Fitting a helical minibinder to a HEPN domain-containing protein

The site on this HEPN domain-containing protein poses a problem of mixed chemistry. Aromatic and aliphatic side chains lie among acids, bases and amides, spread over helices and loops. A binder has to cover the greasy patches while leaving the polar groups with partners or access to water.

The target sequence is: MKHEPESEARRWLLQAKHDLDDANFSSEGERFNLACFLSQQAAEKALKAYLMANKKEPWGHSVAELCEMASLKDSDFRNIKKRAATLDIYYIPTRYPNGLPGGIPSEAYLKEDAQRALSICNEVIDLVEKKIGIVKI

The starting binder, 69 residues long, is: SRRYTIEEAFYLLADLLSAGGSEEEFERLLEELKESQDPEAAEEFEALEEDMRELFELLEEVRRERREQ

Predicted complex (target, then binder):
């Protein structure tokens, strides 16, 4: 019975789109730090959806690492990896000790940061939907 | 007795926020994570706590506003 990974992939992708909706709403309300945070979360979940759909066990929280894992299966993920990996700025850098929690207070987030994060997140979600065959809404 | 790194603490808090955890659940997790920190990491954790409290409050506000639309 092989459809459990596809069902789980759909759940992850729906959750990613939910986070993206919250991110867009947050940006419109000038909550730019929240918008950036949710954009990273959404991209992470979308990449996990792709990996689950391709029978890979996803782990971790880094968009950079998840994109690298996805790129081993499909090189289109390598093409977006550099842009997508920048979302990890909004998820405290977990692999190197020079990242500081709270090093970017809410007042340091600009509308441009949120718009960029949303744009990158949309790119990731669009690619995942294309690759696992879910019609974009 | 369980010790969490700053990174693990962030991961757990982020998951709670994304899942829509209650204020009580958030405060309980913060207390547990704070107690688990090395004394040398206390300043870093305090900065994380401040940021996560702000994100929690903002997210609660966003989700409430979206329900009212």
């Amino acid at each position: 019975m092989k459809h459990e990974p596809e069902s789980e992939a759909r759940r992850w992708l729906l959750q990613a789109k939910h986070d993206l909706d919250d991110a867009n709403f947050s940006s419109e309300g000038e909550r730019f730090n929240l918008a950036c945070f949710l954009s990273q979360q959404a991209a992470e979940k979308a990449l996990k959806a792709y990996l689950m759909a391709n029978k890979k066990e996803p782990w971790g929280h880094s968009v950079a690492e998840l994109c690298e894992m996805a790129s081993l299966k499909d090189s289109d993920f390598r093409n977006i990896k550099k842009r997508a990996a920048t979302l990890d700025i909004y998820y405290i850098p977990t692999r190197y000790p020079n990242g500081l929690p709270g090093g970017i207070p809410s007042e340091a987030y600009l509308k441009e940061d949120a718009q960029r994060a949303l744009s990158i997140c949309n790119e990731v979600i669009d690619l995942v939907e294309k690759k696992i065959g879910i019609v974009k809404i | 007795s369980r010790r969490y790194t700053i990174e693990e603490a962030f991961y757990l808090l982020a998951d709670l926020l994304s899942a829509g955890g209650s204020e009580e659940e958030f405060e309980r997790l913060l207390e547990e994570l704070k107690e688990s920190q090395d004394p040398e990491a206390a300043e870093e954790f305090e900065a994380l706590e401040e940021d996560m409290r702000e994100l929690f409050e903002l997210l609660e506000e966003v989700r409430r506003e979206r329900r009212e639309q």

All structures and outcomes here are computational predictions, plausible estimates that are computed rather than measured.

The binder meets the target with its first and third helices. Each variant is built on the baseline, the best design up to that point, and compared with it. Mutations always refer to the binder.

1. A47V with R66H is disfavored by the calculation. In the third helix, the binder's Arg66 lies against the target's Asp21 and Phe25 and forms a salt bridge with Asp22. Histidine stays near Phe25 and hydrogen-bonds to both aspartates, but the ion pair is gone. Val47 reaches the target's Tyr96, whereas alanine only grazed Pro101 and Gly102. Losing the charge is a plausible cost, although the two mutations cannot be judged separately.

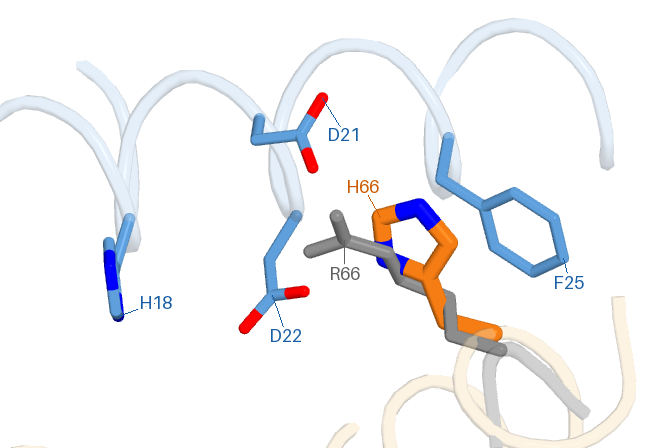
R66H beside the target's His18, Asp21, Asp22 and Phe25, with the old side chain in gray, the new one in orange and target residues in blue. In every panel, a dashed line is a polar contact in that particular model; a bond that most other predictions lack is treated as absent in the text.

2. L58Q leaves predicted affinity essentially unchanged. Leu58, in the third helix, rests against the target's Arg31 and Leu34. Glutamine keeps Arg31, gives up Leu34 and hydrogen-bonds to the target's Asn33, which loses its bond to the binder's Glu54. The polar gains and hydrophobic losses seem to cancel, and the baseline keeps leucine.

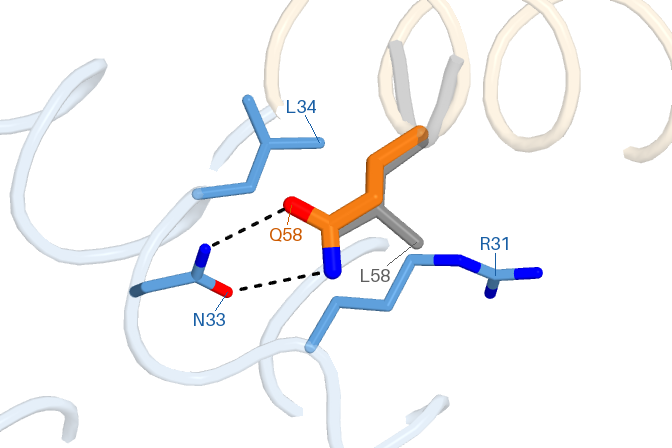
L58Q with the target's Arg31, Asn33 and Leu34.

3. With L58E, predicted affinity is lower. Glutamate also loses the target's Leu34, and it touches Arg31 without forming a salt bridge. The binder's Glu54 again loses its bond to Asn33, this time with no replacement. An uncompensated charge between the binder's Glu54 and Glu61 may be harder to accommodate than a neutral amide.

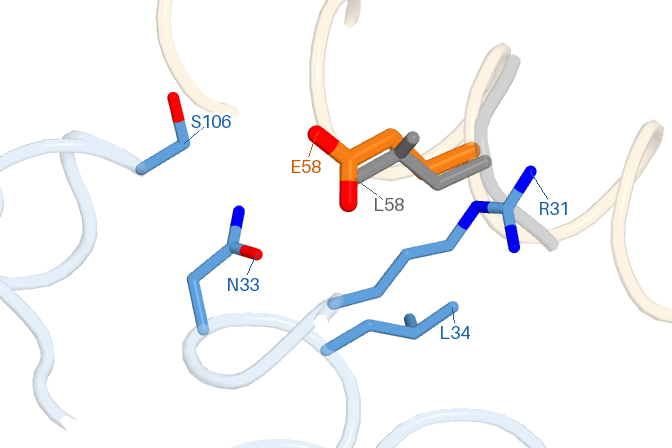
L58E with the target's Arg31, Asn33, Leu34 and Ser106.

4. L58I is strongly disfavored. Isoleucine touches the same target residues as leucine, Arg31 and Leu34, so the contacts do not explain the result. One possibility is that its branch close to the backbone fits this helical position poorly.

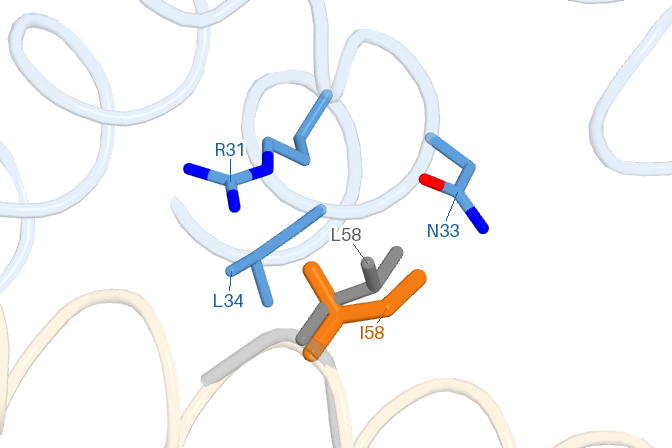
L58I with the target's Arg31, Asn33 and Leu34.

5. Combining A14Q and L58E gives much lower predicted affinity. Ala14, in the first helix, sits against the target's Phe37, while the longer glutamine only brushes Phe37, Gln41, His61 and Tyr91. Glu58 now hydrogen-bonds to the target's Asn33 but leaves Arg31 and Leu34, and the binder's Leu55 also loses Leu34. Since L58E alone costs less, A14Q probably adds a penalty, perhaps because this spot suits a small nonpolar group.

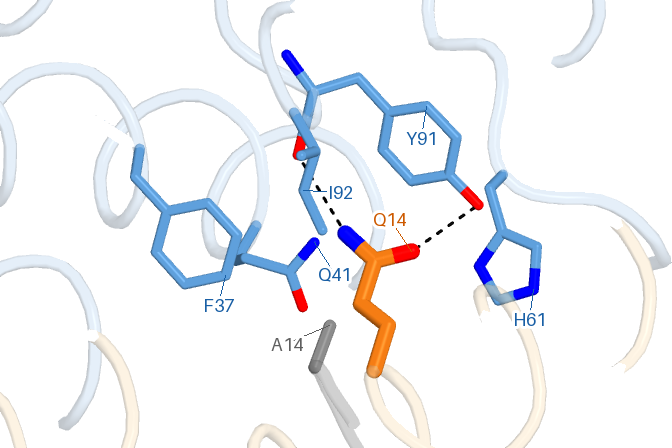
A14Q among the target's Phe37, Gln41, His61, Tyr91 and Ile92.

6. The calculation disfavors V62L. Val62, in the third helix, nestles among the target's Phe25, Ser26, Arg31 and Leu34. Leucine trades Arg31 for Asp22, and the binder's Arg66 loses touch with the target's Asp21. The extra carbon may crowd this corner and bring nonpolar surface up against an acid.

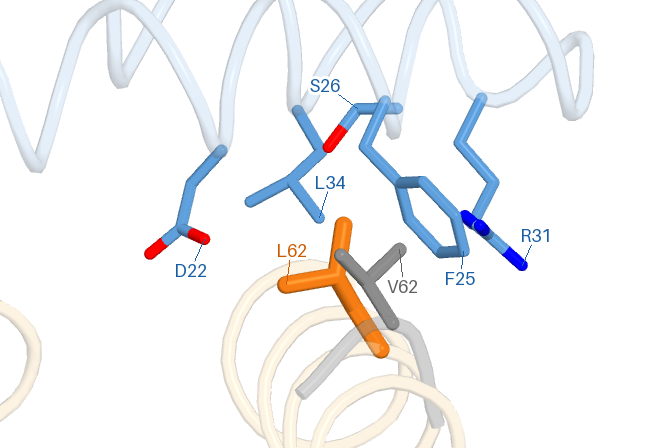
V62L with the target's Asp22, Phe25, Ser26, Arg31 and Leu34.

7. Predicted affinity is far lower for L55F. In the middle of the third helix, both leucine and phenylalanine meet the target's Asn33, Leu34 and Phe37. The losses appear nearby: the binder's Glu54 no longer bonds to the target's Ser106, and its Val62 parts from Leu34. The rigid ring may wedge the helix away from its neighbors.

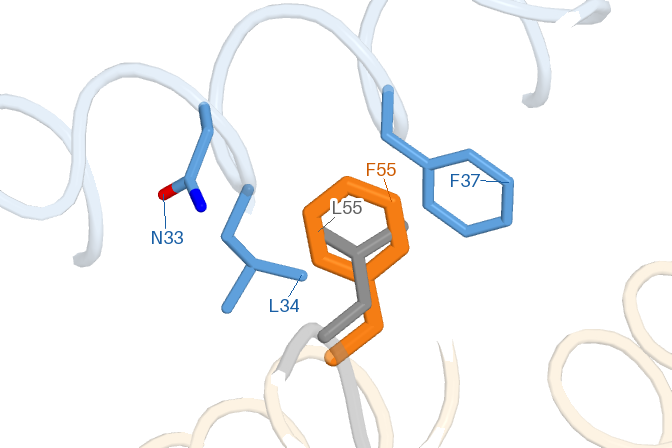
L55F against the target's Asn33, Leu34 and Phe37.

8. R66G is heavily disfavored. Glycine keeps none of arginine's contacts with the target's Asp21, Asp22 and Phe25. The binder's Glu65 and Gln69 also let go of Phe25, and its Ala14 leaves Phe37. Because glycine both removes the side chain and tends to destabilize helices, the end of the third helix probably loses its anchor and some of its order.

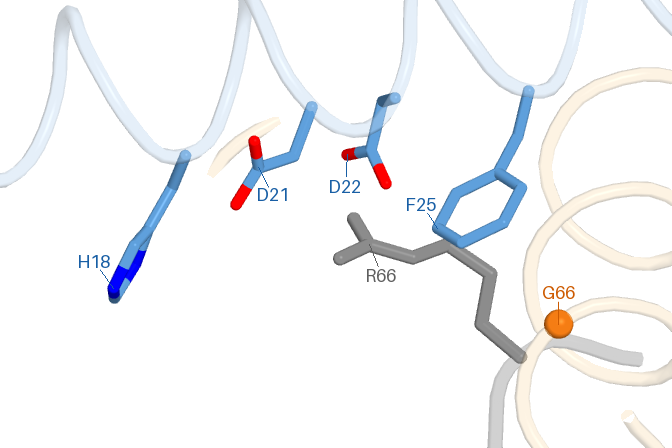
R66G near the target's His18, Asp21, Asp22 and Phe25.

9. D51E is favored by the calculation. Asp51, in the third helix, only skims the target loop from Gly102 to Ile104. Glutamate lies against the target's Ile92, forms a salt bridge with Arg95 and hydrogen-bonds to Tyr96. The charge is the same, so the benefit likely comes from the reach of an added methylene. Glu51 enters the baseline.

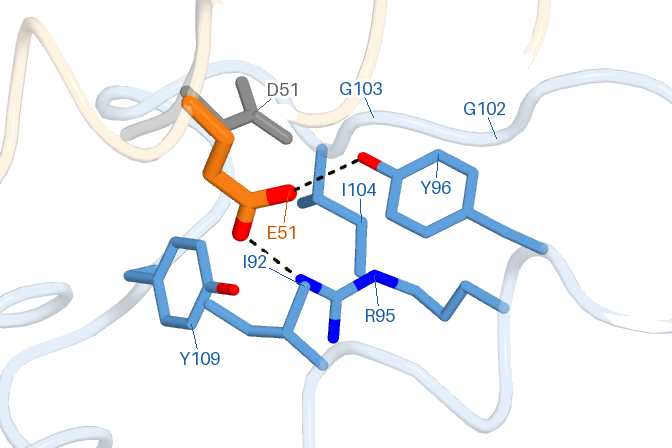
D51E with the target's Ile92, Arg95, Tyr96, Gly102, Gly103, Ile104 and Tyr109.

10. F10M together with L58I sends predicted affinity much lower. In the first helix, Phe10 touches the target's Phe37, Tyr91, Ile92 and Pro93. Methionine holds the others but loses Phe37, as does the binder's Leu17, while Ile58 keeps leucine's partners. L58I was already very costly alone, so the price of removing the ring remains uncertain.

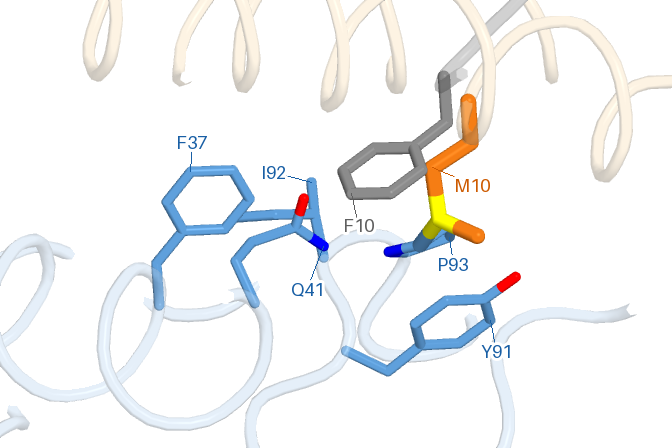
F10M with the target's Phe37, Gln41, Tyr91, Ile92 and Pro93.

11. The calculation strongly disfavors L58F. The ring retains the target's Arg31 and Leu34 and adds Asn33, but contacts shift elsewhere. Some appear, while the binder's Phe10, Glu44 and Glu51 lose the target's Phe37, Tyr96 and Ile92, respectively. Extra bulk here may tilt the binder, so that a local gain comes at a distant cost.

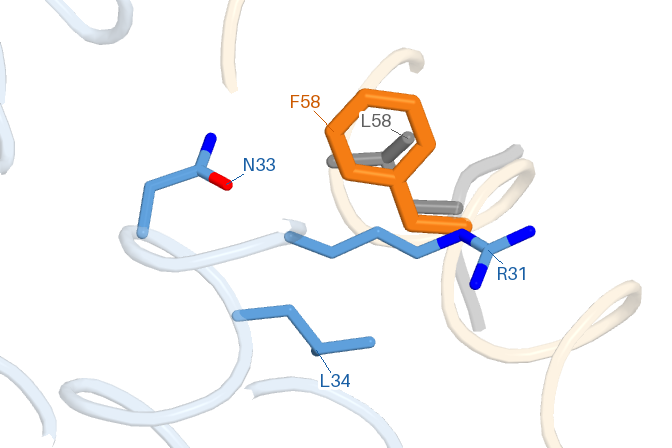
L58F beside the target's Arg31, Asn33 and Leu34.

12. For I6L with E54R, predicted affinity is much lower. Ile6, early in the first helix, touches the target's Tyr96, and Glu54, in the third, hydrogen-bonds to Asn33 and Ser106. Neither replacement finds a lasting partner. Arginine cannot stand in for a carboxylate as a hydrogen-bond acceptor, which may matter, but the loss could stem from either mutation or both.

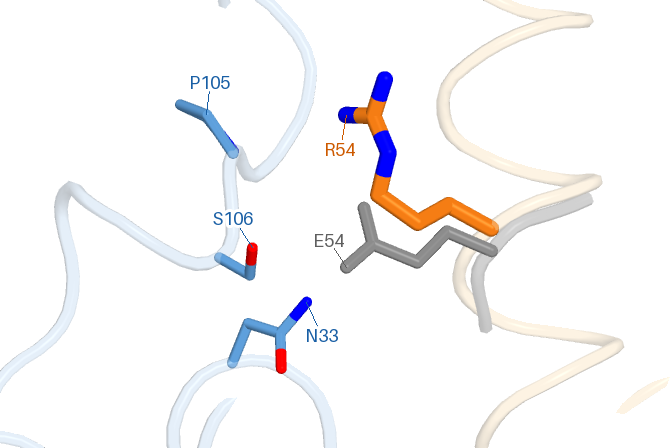
E54R near the target's Asn33, Pro105 and Ser106.

13. S18T gives higher predicted affinity. At this first-helix position, threonine preserves serine's hydrogen bond to the target's Lys45 and adds contact with Asp19. Elsewhere, the binder's Ala47 gains the target's Gly102, while its Leu17 and Glu44 lose Phe37 and Tyr96. The added methyl group presumably improves the fit without sacrificing the hydroxyl. Thr18 joins Glu51 in the baseline.

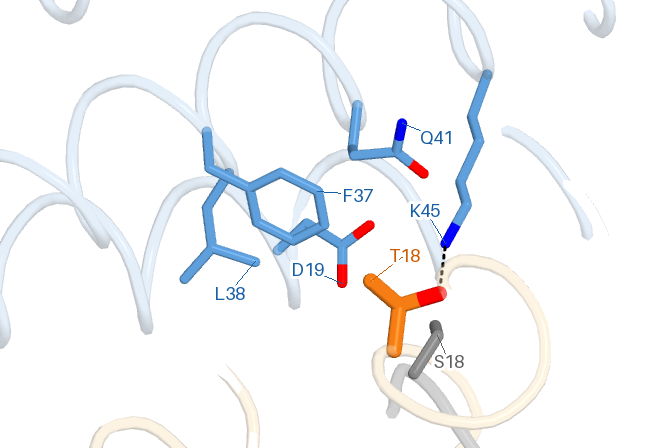
S18T with the target's Asp19, Phe37, Leu38, Gln41 and Lys45.

14. L58F paired with R66L is disfavored. Phe58 again adds the target's Asn33 to Arg31 and Leu34. Leu66 keeps Phe25 but loses Asp21 and the salt bridge to Asp22, and the binder's Leu48 loses a backbone hydrogen bond to the target's Tyr96. The penalty is milder than for L58F alone, but the baseline has changed, so this does not show that R66L helps.

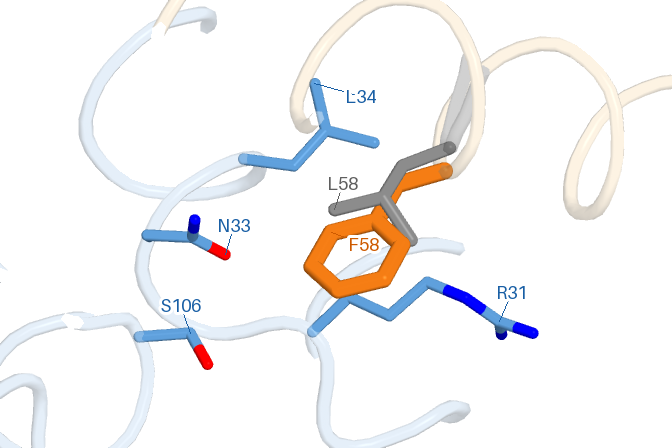
L58F with the target's Arg31, Asn33, Leu34 and Ser106.

15. Predicted affinity is lower with E54L and R66Q. Leucine cannot make glutamate's hydrogen bonds and hardly reaches the target's Asn33 and Ser106. Gln66 retains Phe25 but neither aspartate, and the binder's Ile6 and Leu48 lose the target's Tyr96. Each mutation removes polar interactions, so either could be responsible.

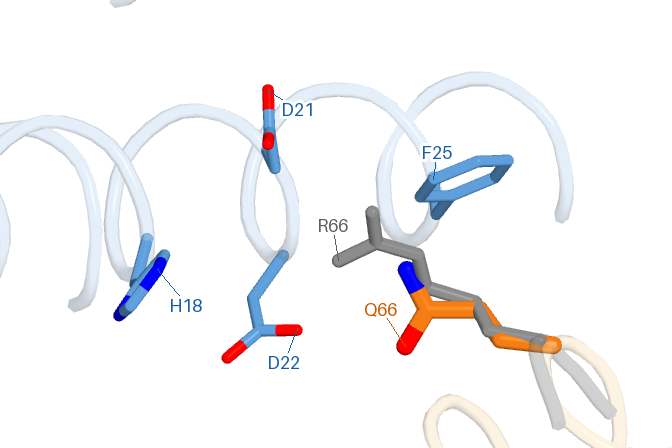
R66Q beside the target's His18, Asp21, Asp22 and Phe25.

16. The calculation is indifferent to R3E. Position 3 lies in the binder's opening loop, where neither residue makes a persistent contact with the target, which probably explains why reversing the charge matters so little. The binder's Glu54 loses its bond to the target's Ser106 with no evident net cost. The baseline keeps Arg3.

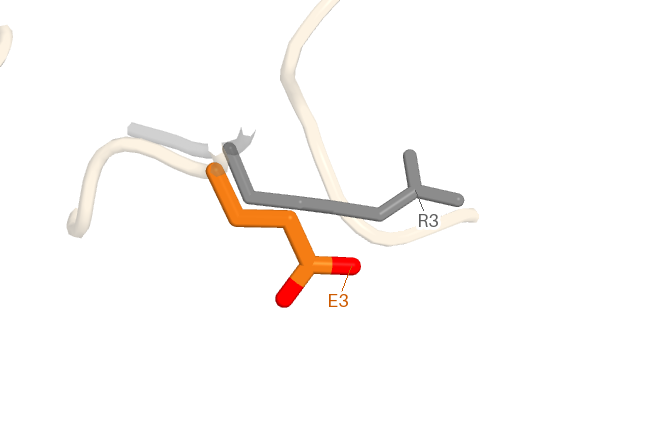
R3E, with no target residue close enough to be drawn.

17. F10Y with Y11N is favored by the calculation. In the first helix, Tyr10 keeps the ring's contacts with the target's Phe37, Tyr91, Ile92 and Pro93 and adds a hydrogen bond to Gln41. Tyr11 simply leaned on the target's His61, whereas Asn11 stays in touch and hydrogen-bonds to both His61 and Tyr91. The binder's Glu44 also regains Tyr96. The new bonds plausibly account for the gain, though neither mutation is tested alone, and both are kept.

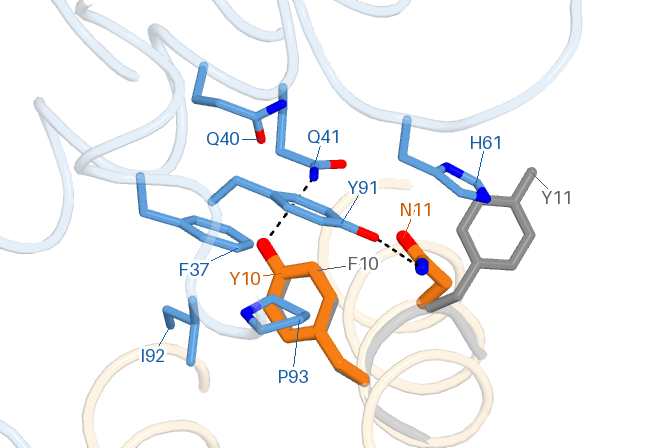
F10Y and Y11N with the target's Phe37, Gln40, Gln41, His61, Tyr91, Ile92 and Pro93.

The best design carries F10Y, Y11N, S18T and D51E. The calculation strongly favors it over the starting binder and models its interface with confidence.

Its sequence is: SRRYTIEEAYNLLADLLTAGGSEEEFERLLEELKESQDPEAAEEFEALEEEMRELFELLEEVRRERREQ

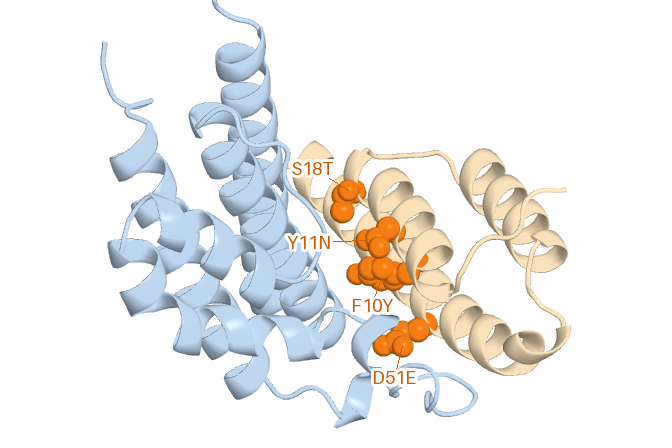
The whole final complex, with the target in pale blue, the binder in pale orange and the side chains that differ from the start as orange spheres.

For this target, the predictions favor a closely fitted nonpolar center. The binder's Ala14, Leu55, Leu58 and Val62 cover the target surface formed by Phe25, Arg31, Leu34 and Phe37. Position 14 seems best kept small, 55 as leucine and 62 as valine, while 58 takes leucine or glutamine about equally well.

Around that center, they favor polar side chains with the reach to meet a partner. Glu51 pairs with the target's Arg95, Thr18 bonds to Lys45, and Tyr10 and Asn11, supported as a pair, engage Gln41, His61 and Tyr91. Arg66 is worth keeping beside the target's Asp22 and Phe25. So is Glu54, beside Asn33 and Ser106, although its replacements appear only in double mutants.

The changes to avoid, by these calculations, are a ring at 55 or 58, isoleucine or glutamate at 58, leucine at 62 and glycine at 66. The favored variants instead largely preserve existing interactions and add a well-placed contact or hydrogen bond.